# Tuning an antibody against thioredoxin domain-containing protein 17

The target is thioredoxin domain-containing protein 17: MASCEEVSVSGYAEFTSAVRRLQGREIFALFSGSKDAGGESWCPDCVAAEPVVRSALNTLPEGAVFIYCQVGDRAYWKNKDNEFRKQLQLTAVPTLLKYGSPQKLVEEECLKPELVSMLFSED

The starting binder is an antibody Fv: VH: QVQLQQSGAELVKPGASVKLSCKASGYEFTDYKTYWVKQRPGQGLEWIGEIRPEDGATNFNEKFKSKATLTVDKSSSTAYMQLSSLTSEDSAVYYCTRGPPFDYWGQGTLVTVSA VL: DIQMTQSPASLSVSVGETVTITCRASENVHKSVAWYQQKQGKSPQLLVYATDILMDGVPSRFSGSGSGTQYSLKINSLQSEDFGSYYCQHSWKIPWTFGGGTKLEIK

Folding the sequences together gives this model.
Amino acid sequence: MASCEEVSVSGYAEFTSAVRRLQGREIFALFSGSKDAGGESWCPDCVAAEPVVRSALNTLPEGAVFIYCQVGDRAYWKNKDNEFRKQLQLTAVPTLLKYGSPQKLVEEECLKPELVSMLFSED
Amino acid sequence: QVQLQQSGAELVKPGASVKLSCKASGYEFTDYKTYWVKQRPGQGLEWIGEIRPEDGATNFNEKFKSKATLTVDKSSSTAYMQLSSLTSEDSAVYYCTRGPPFDYWGQGTLVTVSA
Amino acid sequence: DIQMTQSPASLSVSVGETVTITCRASENVHKSVAWYQQKQGKSPQLLVYATDILMDGVPSRFSGSGSGTQYSLKINSLQSEDFGSYYCQHSWKIPWTFGGGTKLEIK
């Protein structure tokens, strides 16, 4: 069983810093509505998707990095001018993607285990 | 506390229409799709269709596409299903649920179509 | 449409026994399978989704497994509250369909 490096970030600035620091690595990122004081994301699809994505992390390529990115609270995300929508062209949470590639899963797609493992395995 | 409160039982005649309601509380209604499921007495479950409250977009089981019309009222956090041209085959309990996955269900509304 | 063939249709067992309910899909459903429990006169309650993700509050004696076209719900050491009907359901592509159900009764 392969272990993967995981980086947790919150907000756009931390995400871009992490990506810059990890330059040259294969990066897979899950963008999720931020967790509230109770420890659960405001985004229902994000709540359901996280266990599915985490159960598939063992299918990541050797040396890849998984970034868990909390995008912000509901008000921030619903603002159509937020940095994630503008700079990364994200349209929804959850979004699971391979950074630097057009390959991504959005919303309910992130709840489908074999789509997740297919994204992680490059085939 | 998440709750889906459905409207009361309906006794209707063949050929009529009925409109069922499903009022959501305890969660942000527009963050979940609302789904409708049919269960005939003593039988299994059939998925009817879904509606996204944010924009009213729907998807249907083709079997029900001409039978059911789905709408929402965002201001009251209420989903509706209208069943048209009722026959005895439409006698069932109808559930609303949210998802995916279907983690909370309404209590069901019994519709009886009596000739 | 993808058919979900569930077996057995009914099962009479005693408290403390271990039960396996199976569901066969007519084509690959890619682990997009959920399991529900329904008590008499009540609405369904989600137990498992994505084949093996257990919902919060569901006892660990419940477990899901499977891949491709073959899926199972296992209940170890049955308790009196576990009797009722069980349904599988795929969510791979529209229409989402349910298995025919398994009625689990006290022997």

The site is mostly helical. One part runs from target Trp42 to Ser55, with Arg74 and Lys78 nearby, and another spans Leu111 to Leu115. Binder residues are labeled VH or VL, and numbering is sequential along each chain.

Every structure here is a computed model, and every binding outcome is a prediction rather than a measurement. Each trial mutates the best design so far, called the reference.

## Trial 1: VH Pro100Met + VL Trp92Ile

VH Pro100 rests against target Glu108 and Leu111. VL Trp92 covers target Lys112 and Leu115, and its backbone hydrogen-bonds to that lysine. The pair is predicted to be strongly deleterious. No reliable binding mode emerges, perhaps because the interface needs the rigid proline, the broad indole ring, or both.

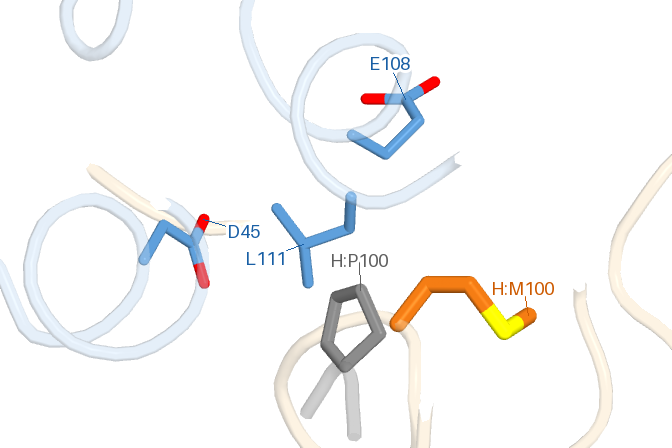
VH Pro100Met beside target Asp45, Glu108 and Leu111, with the old side chain gray, the new one orange and target residues blue. In every panel, a dashed line is a polar contact in that particular model; a bond that most other predictions lack is treated as absent in the text.

## Trial 2: VL Tyr49Arg

The framework residue VL Tyr49 lies against target Ala48 and hydrogen-bonds to its backbone. With arginine, the design is expected to be a much weaker binder, and its placement becomes uncertain. A flexible, charged side chain probably suits this nonpolar patch less well than an aromatic ring.

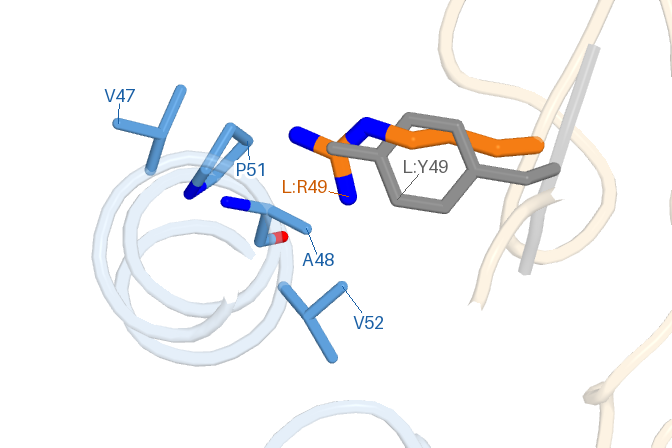
VL Tyr49Arg, overlaid on the reference pose, near target Val47, Ala48, Pro51 and Val52.

## Trial 3: VH Asp103Leu + VL Lys93Gln

These residues, in CDR-H3 and CDR-L3, have no consistent contact with the target. Replacing them is predicted to be deleterious. Neither newcomer engages the target, but VH Asp31 loses touch with target Pro44, suggesting an indirect effect on loop positioning.

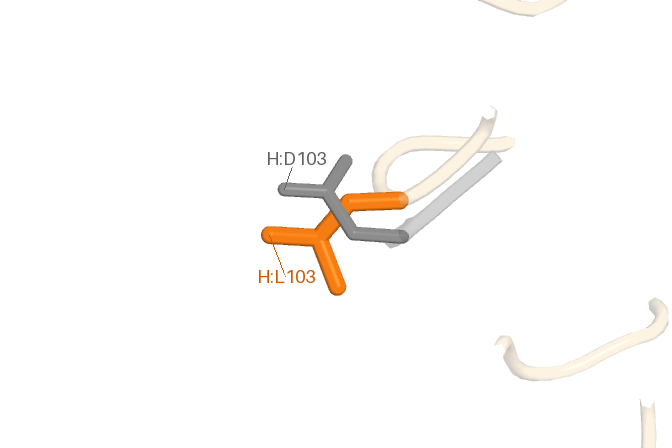
VH Asp103Leu, with no target residue close enough to draw.

## Trial 4: VL Tyr49Ser

A small polar residue replaces the VL tyrosine that meets target Ala48. The expected result is a much weaker binder, with no dependable pose. Serine keeps a hydroxyl, but probably cannot reach the target backbone or cover the surface that the ring does.

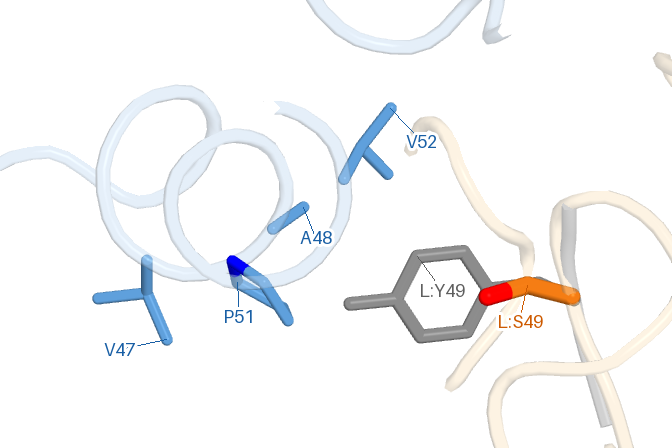
VL Tyr49Ser beside target Val47, Ala48, Pro51 and Val52.

## Trial 5: VH Pro53Val + VL Ile94Thr

Neither VH Pro53 in CDR-H2 nor VL Ile94 in CDR-L3 maintains a target contact. The combination is predicted to be beneficial and becomes the reference. The new residues also stay off the target, but VH Glu50 no longer sits close to target Glu108. Less repulsion between these acids may explain the gain, which cannot be assigned to either mutation alone.

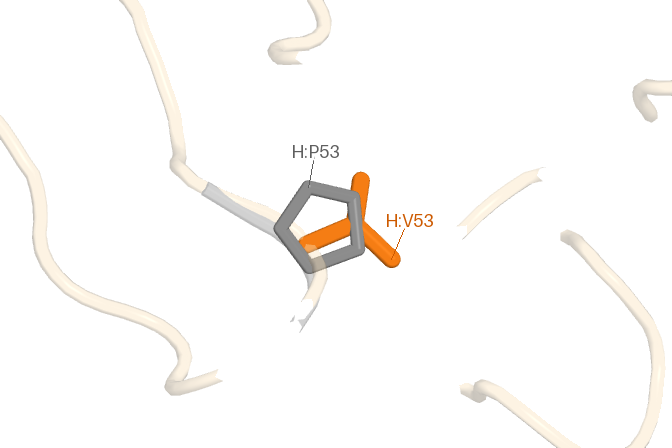
VH Pro53Val, with no target residue within drawing range.

## Trial 6: VL Tyr49Thr + VL Ser91Arg

In this reference, VL Tyr49 touches target Val52 as well as Ala48, while VL Ser91 grazes target Lys112. The mutations are predicted to be highly deleterious, and the complex cannot be modeled with confidence. Losing the ring may be enough, though an arginine near the target lysine could add repulsion.

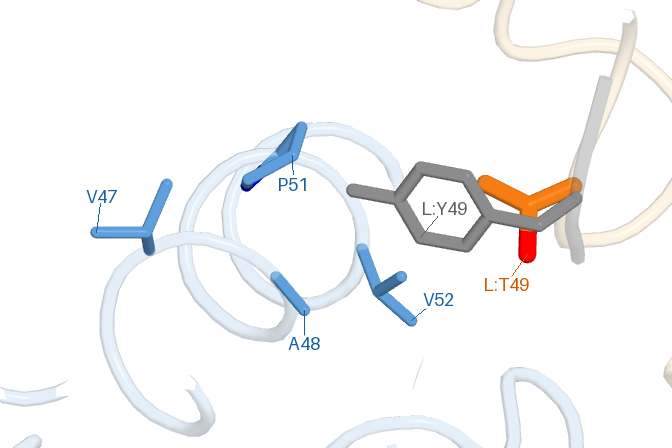
VL Tyr49Thr facing target Val47, Ala48, Pro51 and Val52.

## Trial 7: VH Asp31Tyr + VL Tyr49Leu

VH Asp31 in CDR-H1 touches target Pro44 and forms salt bridges with Arg74 and Lys78. VL Tyr49 lies on target Ala48 and Val52. This variant is expected to be a much weaker binder.

VH Tyr31 contacts target Trp42, Pro44 and Arg74, while the salt bridges pass to VH Glu54. VL Leu49 only skims its target neighbors and makes no hydrogen bond. Hydrophobicity alone seems a poor substitute for the VL tyrosine, although either mutation could contribute.

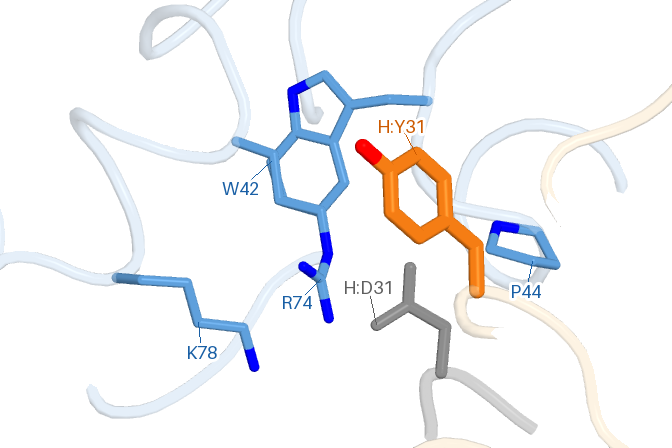
VH Asp31Tyr among target Trp42, Pro44, Arg74 and Lys78.

## Trial 8: VL Lys31Arg + VL Ala50Ser

VL Lys31 in CDR-L1 lies along target Pro113 and Glu114, and VL Ala50 in CDR-L2 meets the same proline. A weaker binder is expected. These contacts persist, and VL Ser50 adds a hydrogen bond to the backbone of target Leu111, so the contacts do not explain the decline.

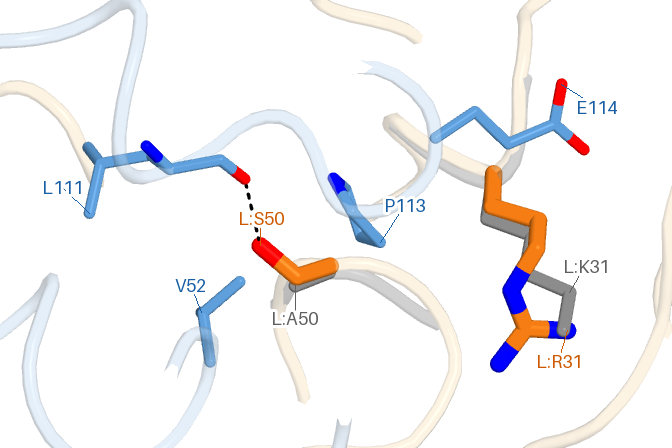
VL Lys31Arg + VL Ala50Ser near target Val52, Leu111, Pro113 and Glu114.

## Trial 9: VH Asp31Phe + VL Ser32Ile

VH Asp31 pairs with target Arg74 and Lys78, while VL Ser32 brushes target Lys112 and Pro113. The change is predicted to be strongly deleterious and leaves the pose unresolved. Phenylalanine cannot form salt bridges, and isoleucine may crowd the target helix.

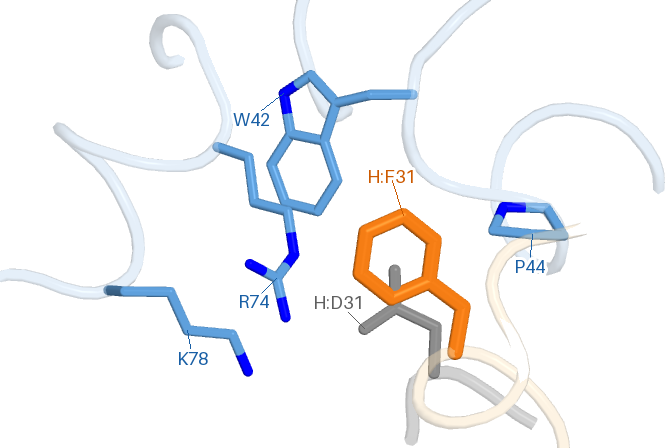
VH Asp31Phe beside target Trp42, Pro44, Arg74 and Lys78.

## Trial 10: VL Ala50Glu

The small VL Ala50 sits against target Pro113. With glutamate there, the Fv is expected to be a far weaker binder. No reliable pose is found, plausibly because this nonpolar contact accommodates neither extra length nor charge.

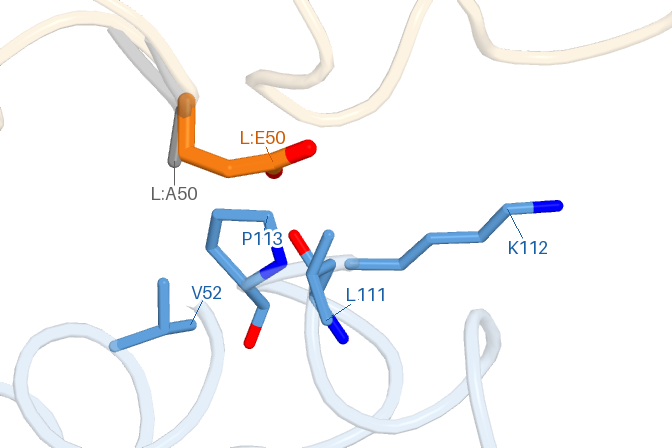
VL Ala50Glu, overlaid on the reference pose, near target Val52, Leu111, Lys112 and Pro113.

## Trial 11: VH Phe102Leu + VL Asp52Asn

VH Phe102 in CDR-H3 and VL Asp52 in CDR-L2 lack persistent target contacts. The variant is expected to be a stronger binder, and both mutations join the reference. Neither creates a contact, and VH Asp31 even loses its salt bridge to target Lys78, leaving the gain unexplained.

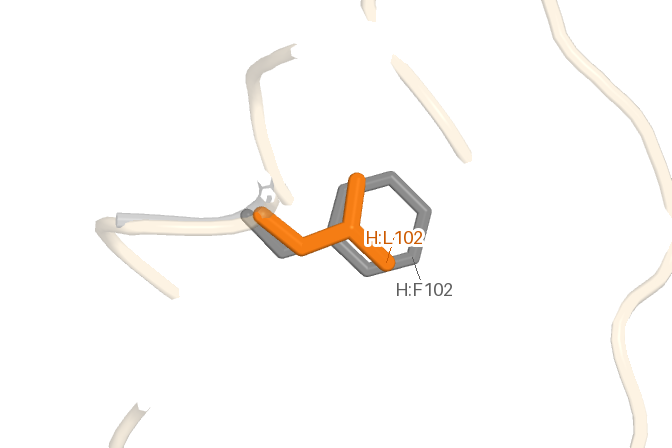
VH Phe102Leu, with no target residue near enough to show.

## Trial 12: VL His30Ala + VL Trp92Tyr

VL His30 hydrogen-bonds to target Glu114, and VL Trp92 covers target Lys112 and Leu115. Together the mutations are predicted to be highly deleterious. VL Ala30 still touches the glutamate but loses the hydrogen bond. VL Tyr92 keeps its backbone bond to the lysine but loses the packing. Either loss could account for the result.

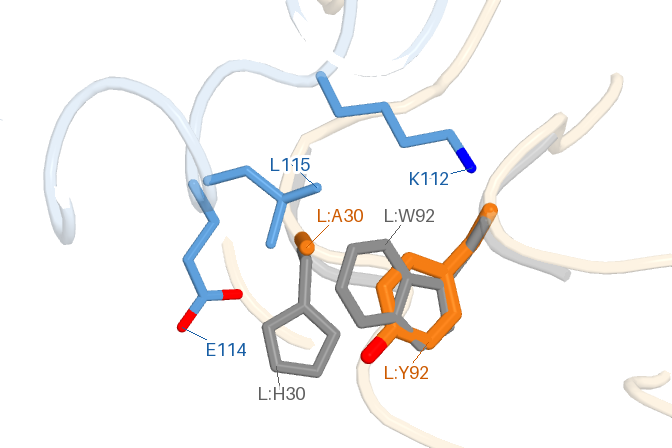
VL His30Ala + VL Trp92Tyr beside target Lys112, Glu114 and Leu115.

## Trial 13: VH Pro101Ile

VH Pro101 in CDR-H3 makes only glancing contact with target Ala48 and Leu111. Isoleucine is predicted to be beneficial and is carried into the reference.

VH Ile101 settles against target Ala48. Its neighbor VH Pro100 trades target Glu108 for Pro44 and Asp45, while VH Lys33 loses its salt bridge to that glutamate. A closer fit against the helix apparently outweighs the lost charge pair.

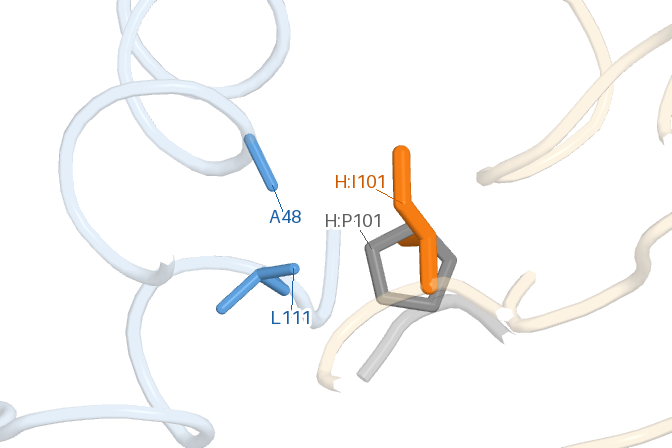
VH Pro101Ile next to target Ala48 and Leu111.

## Trial 14: VL His30Lys + VL Ala50Tyr

VL His30 bonds to target Glu114, and VL Ala50 abuts target Pro113. The prediction is a much weaker binder, with no trustworthy pose. Lysine could in principle pair with the glutamate, but it may miss histidine's geometry, and tyrosine probably overfills the alanine's space.

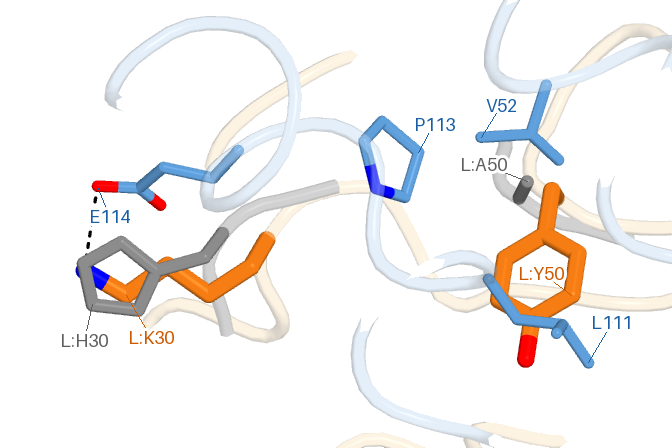
VL His30Lys + VL Ala50Tyr near target Val52, Leu111, Pro113 and Glu114.

## Trial 15: VH Asp31Glu + VH Pro100Phe

VH Asp31 touches target Pro44 and pairs with Arg74, while VH Pro100 nestles against target Pro44, Asp45 and Leu111. The pair is predicted to be strongly deleterious.

VH Glu31 adds a salt bridge to target Lys78. VH Phe100 reaches target Glu107 and Glu108, and its backbone hydrogen-bonds to Asp45. Both positions lose target Pro44, however, which may matter more than these additions.

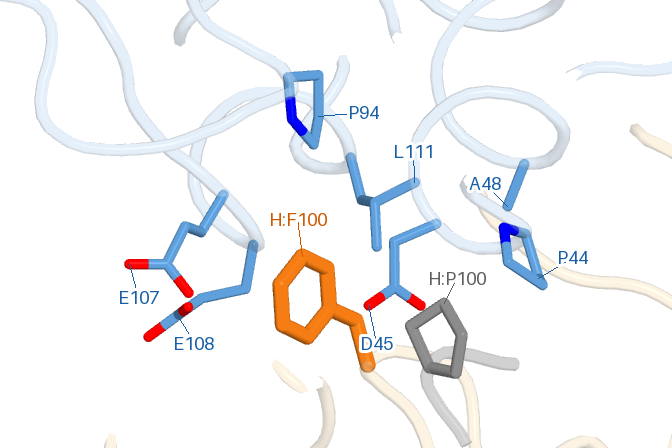
VH Pro100Phe among target Pro44, Asp45, Glu107, Glu108 and Leu111.

## Trial 16: VH Tyr32Ile + VH Pro100Arg

Both residues touch target Pro44, and VH Pro100 also meets target Asp45 and Leu111. This design is expected to be a far weaker binder. VH Ile32 keeps its contact, and VH Arg100 forms salt bridges with target Asp45, Glu107 and Glu108. Yet the pose shifts and VH Asp31 leaves target Pro44, suggesting that matching charges cannot make up for a disturbed fit.

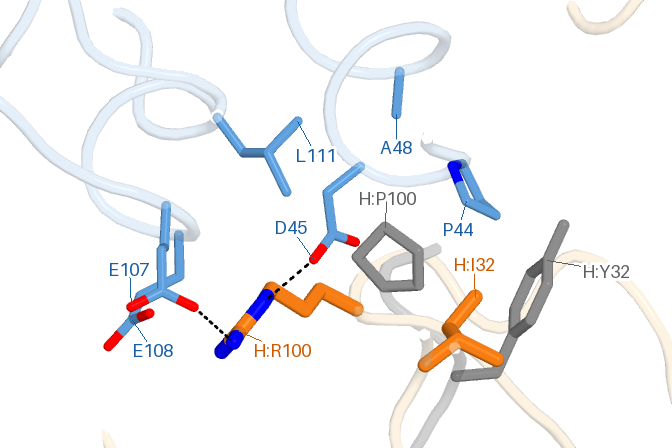
VH Tyr32Ile + VH Pro100Arg near target Pro44, Asp45, Glu107, Glu108 and Leu111.

## Trial 17: VH Glu28Asp + VL Lys31Tyr

VH Glu28 lightly touches target Arg74, while VL Lys31 spans target Pro113 and Glu114. The combination is predicted to be highly deleterious. VH Asp28 gains a salt bridge to the arginine, but VL Tyr31 retains only the proline contact. Removing a positive charge beside the target glutamate is a possible cause.

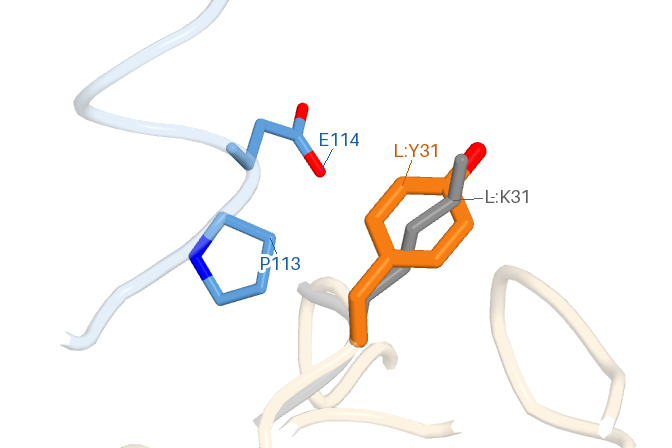
VL Lys31Tyr beside target Pro113 and Glu114.

## The final design

The best design comes from trial 13 and is expected to be a much stronger binder than the start. It carries VH Pro53Val + VH Pro101Ile + VH Phe102Leu + VL Asp52Asn + VL Ile94Thr.

Its sequence is: VH: QVQLQQSGAELVKPGASVKLSCKASGYEFTDYKTYWVKQRPGQGLEWIGEIRVEDGATNFNEKFKSKATLTVDKSSSTAYMQLSSLTSEDSAVYYCTRGPILDYWGQGTLVTVSA VL: DIQMTQSPASLSVSVGETVTITCRASENVHKSVAWYQQKQGKSPQLLVYATNILMDGVPSRFSGSGSGTQYSLKINSLQSEDFGSYYCQHSWKTPWTFGGGTKLEIK

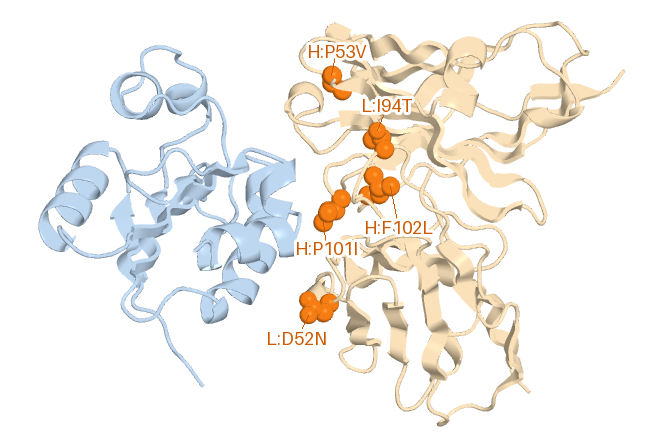
The final complex, with the target pale blue, the binder pale orange and side chains that differ from the start as orange spheres.

## What this target wants

Along target Pro44 to Pro51, the predictions favor closely fitted, largely nonpolar side chains: VH Tyr32, compact VH Pro100, branched VH Ile101, VL Ile53, and VL Tyr49 with its ring and hydrogen bond. Beside them, the short acid VH Asp31 pairs with target Arg74.

Along target Lys112 to Leu115, they favor a broad aromatic at VL Trp92 and a tiny side chain at VL Ala50, with hydrogen-bonding VL His30 and basic VL Lys31 beside target Glu114.

Single mutations argue against replacing VL Tyr49 with serine or arginine, or VL Ala50 with glutamate. Paired mutations warn, less directly, against enlarging VH Pro100 or VH Asp31 and against shrinking VL Trp92. Overall, the predictions favor preserving these contacts and adjusting nearby loop positions over adding salt bridges at the expense of fit.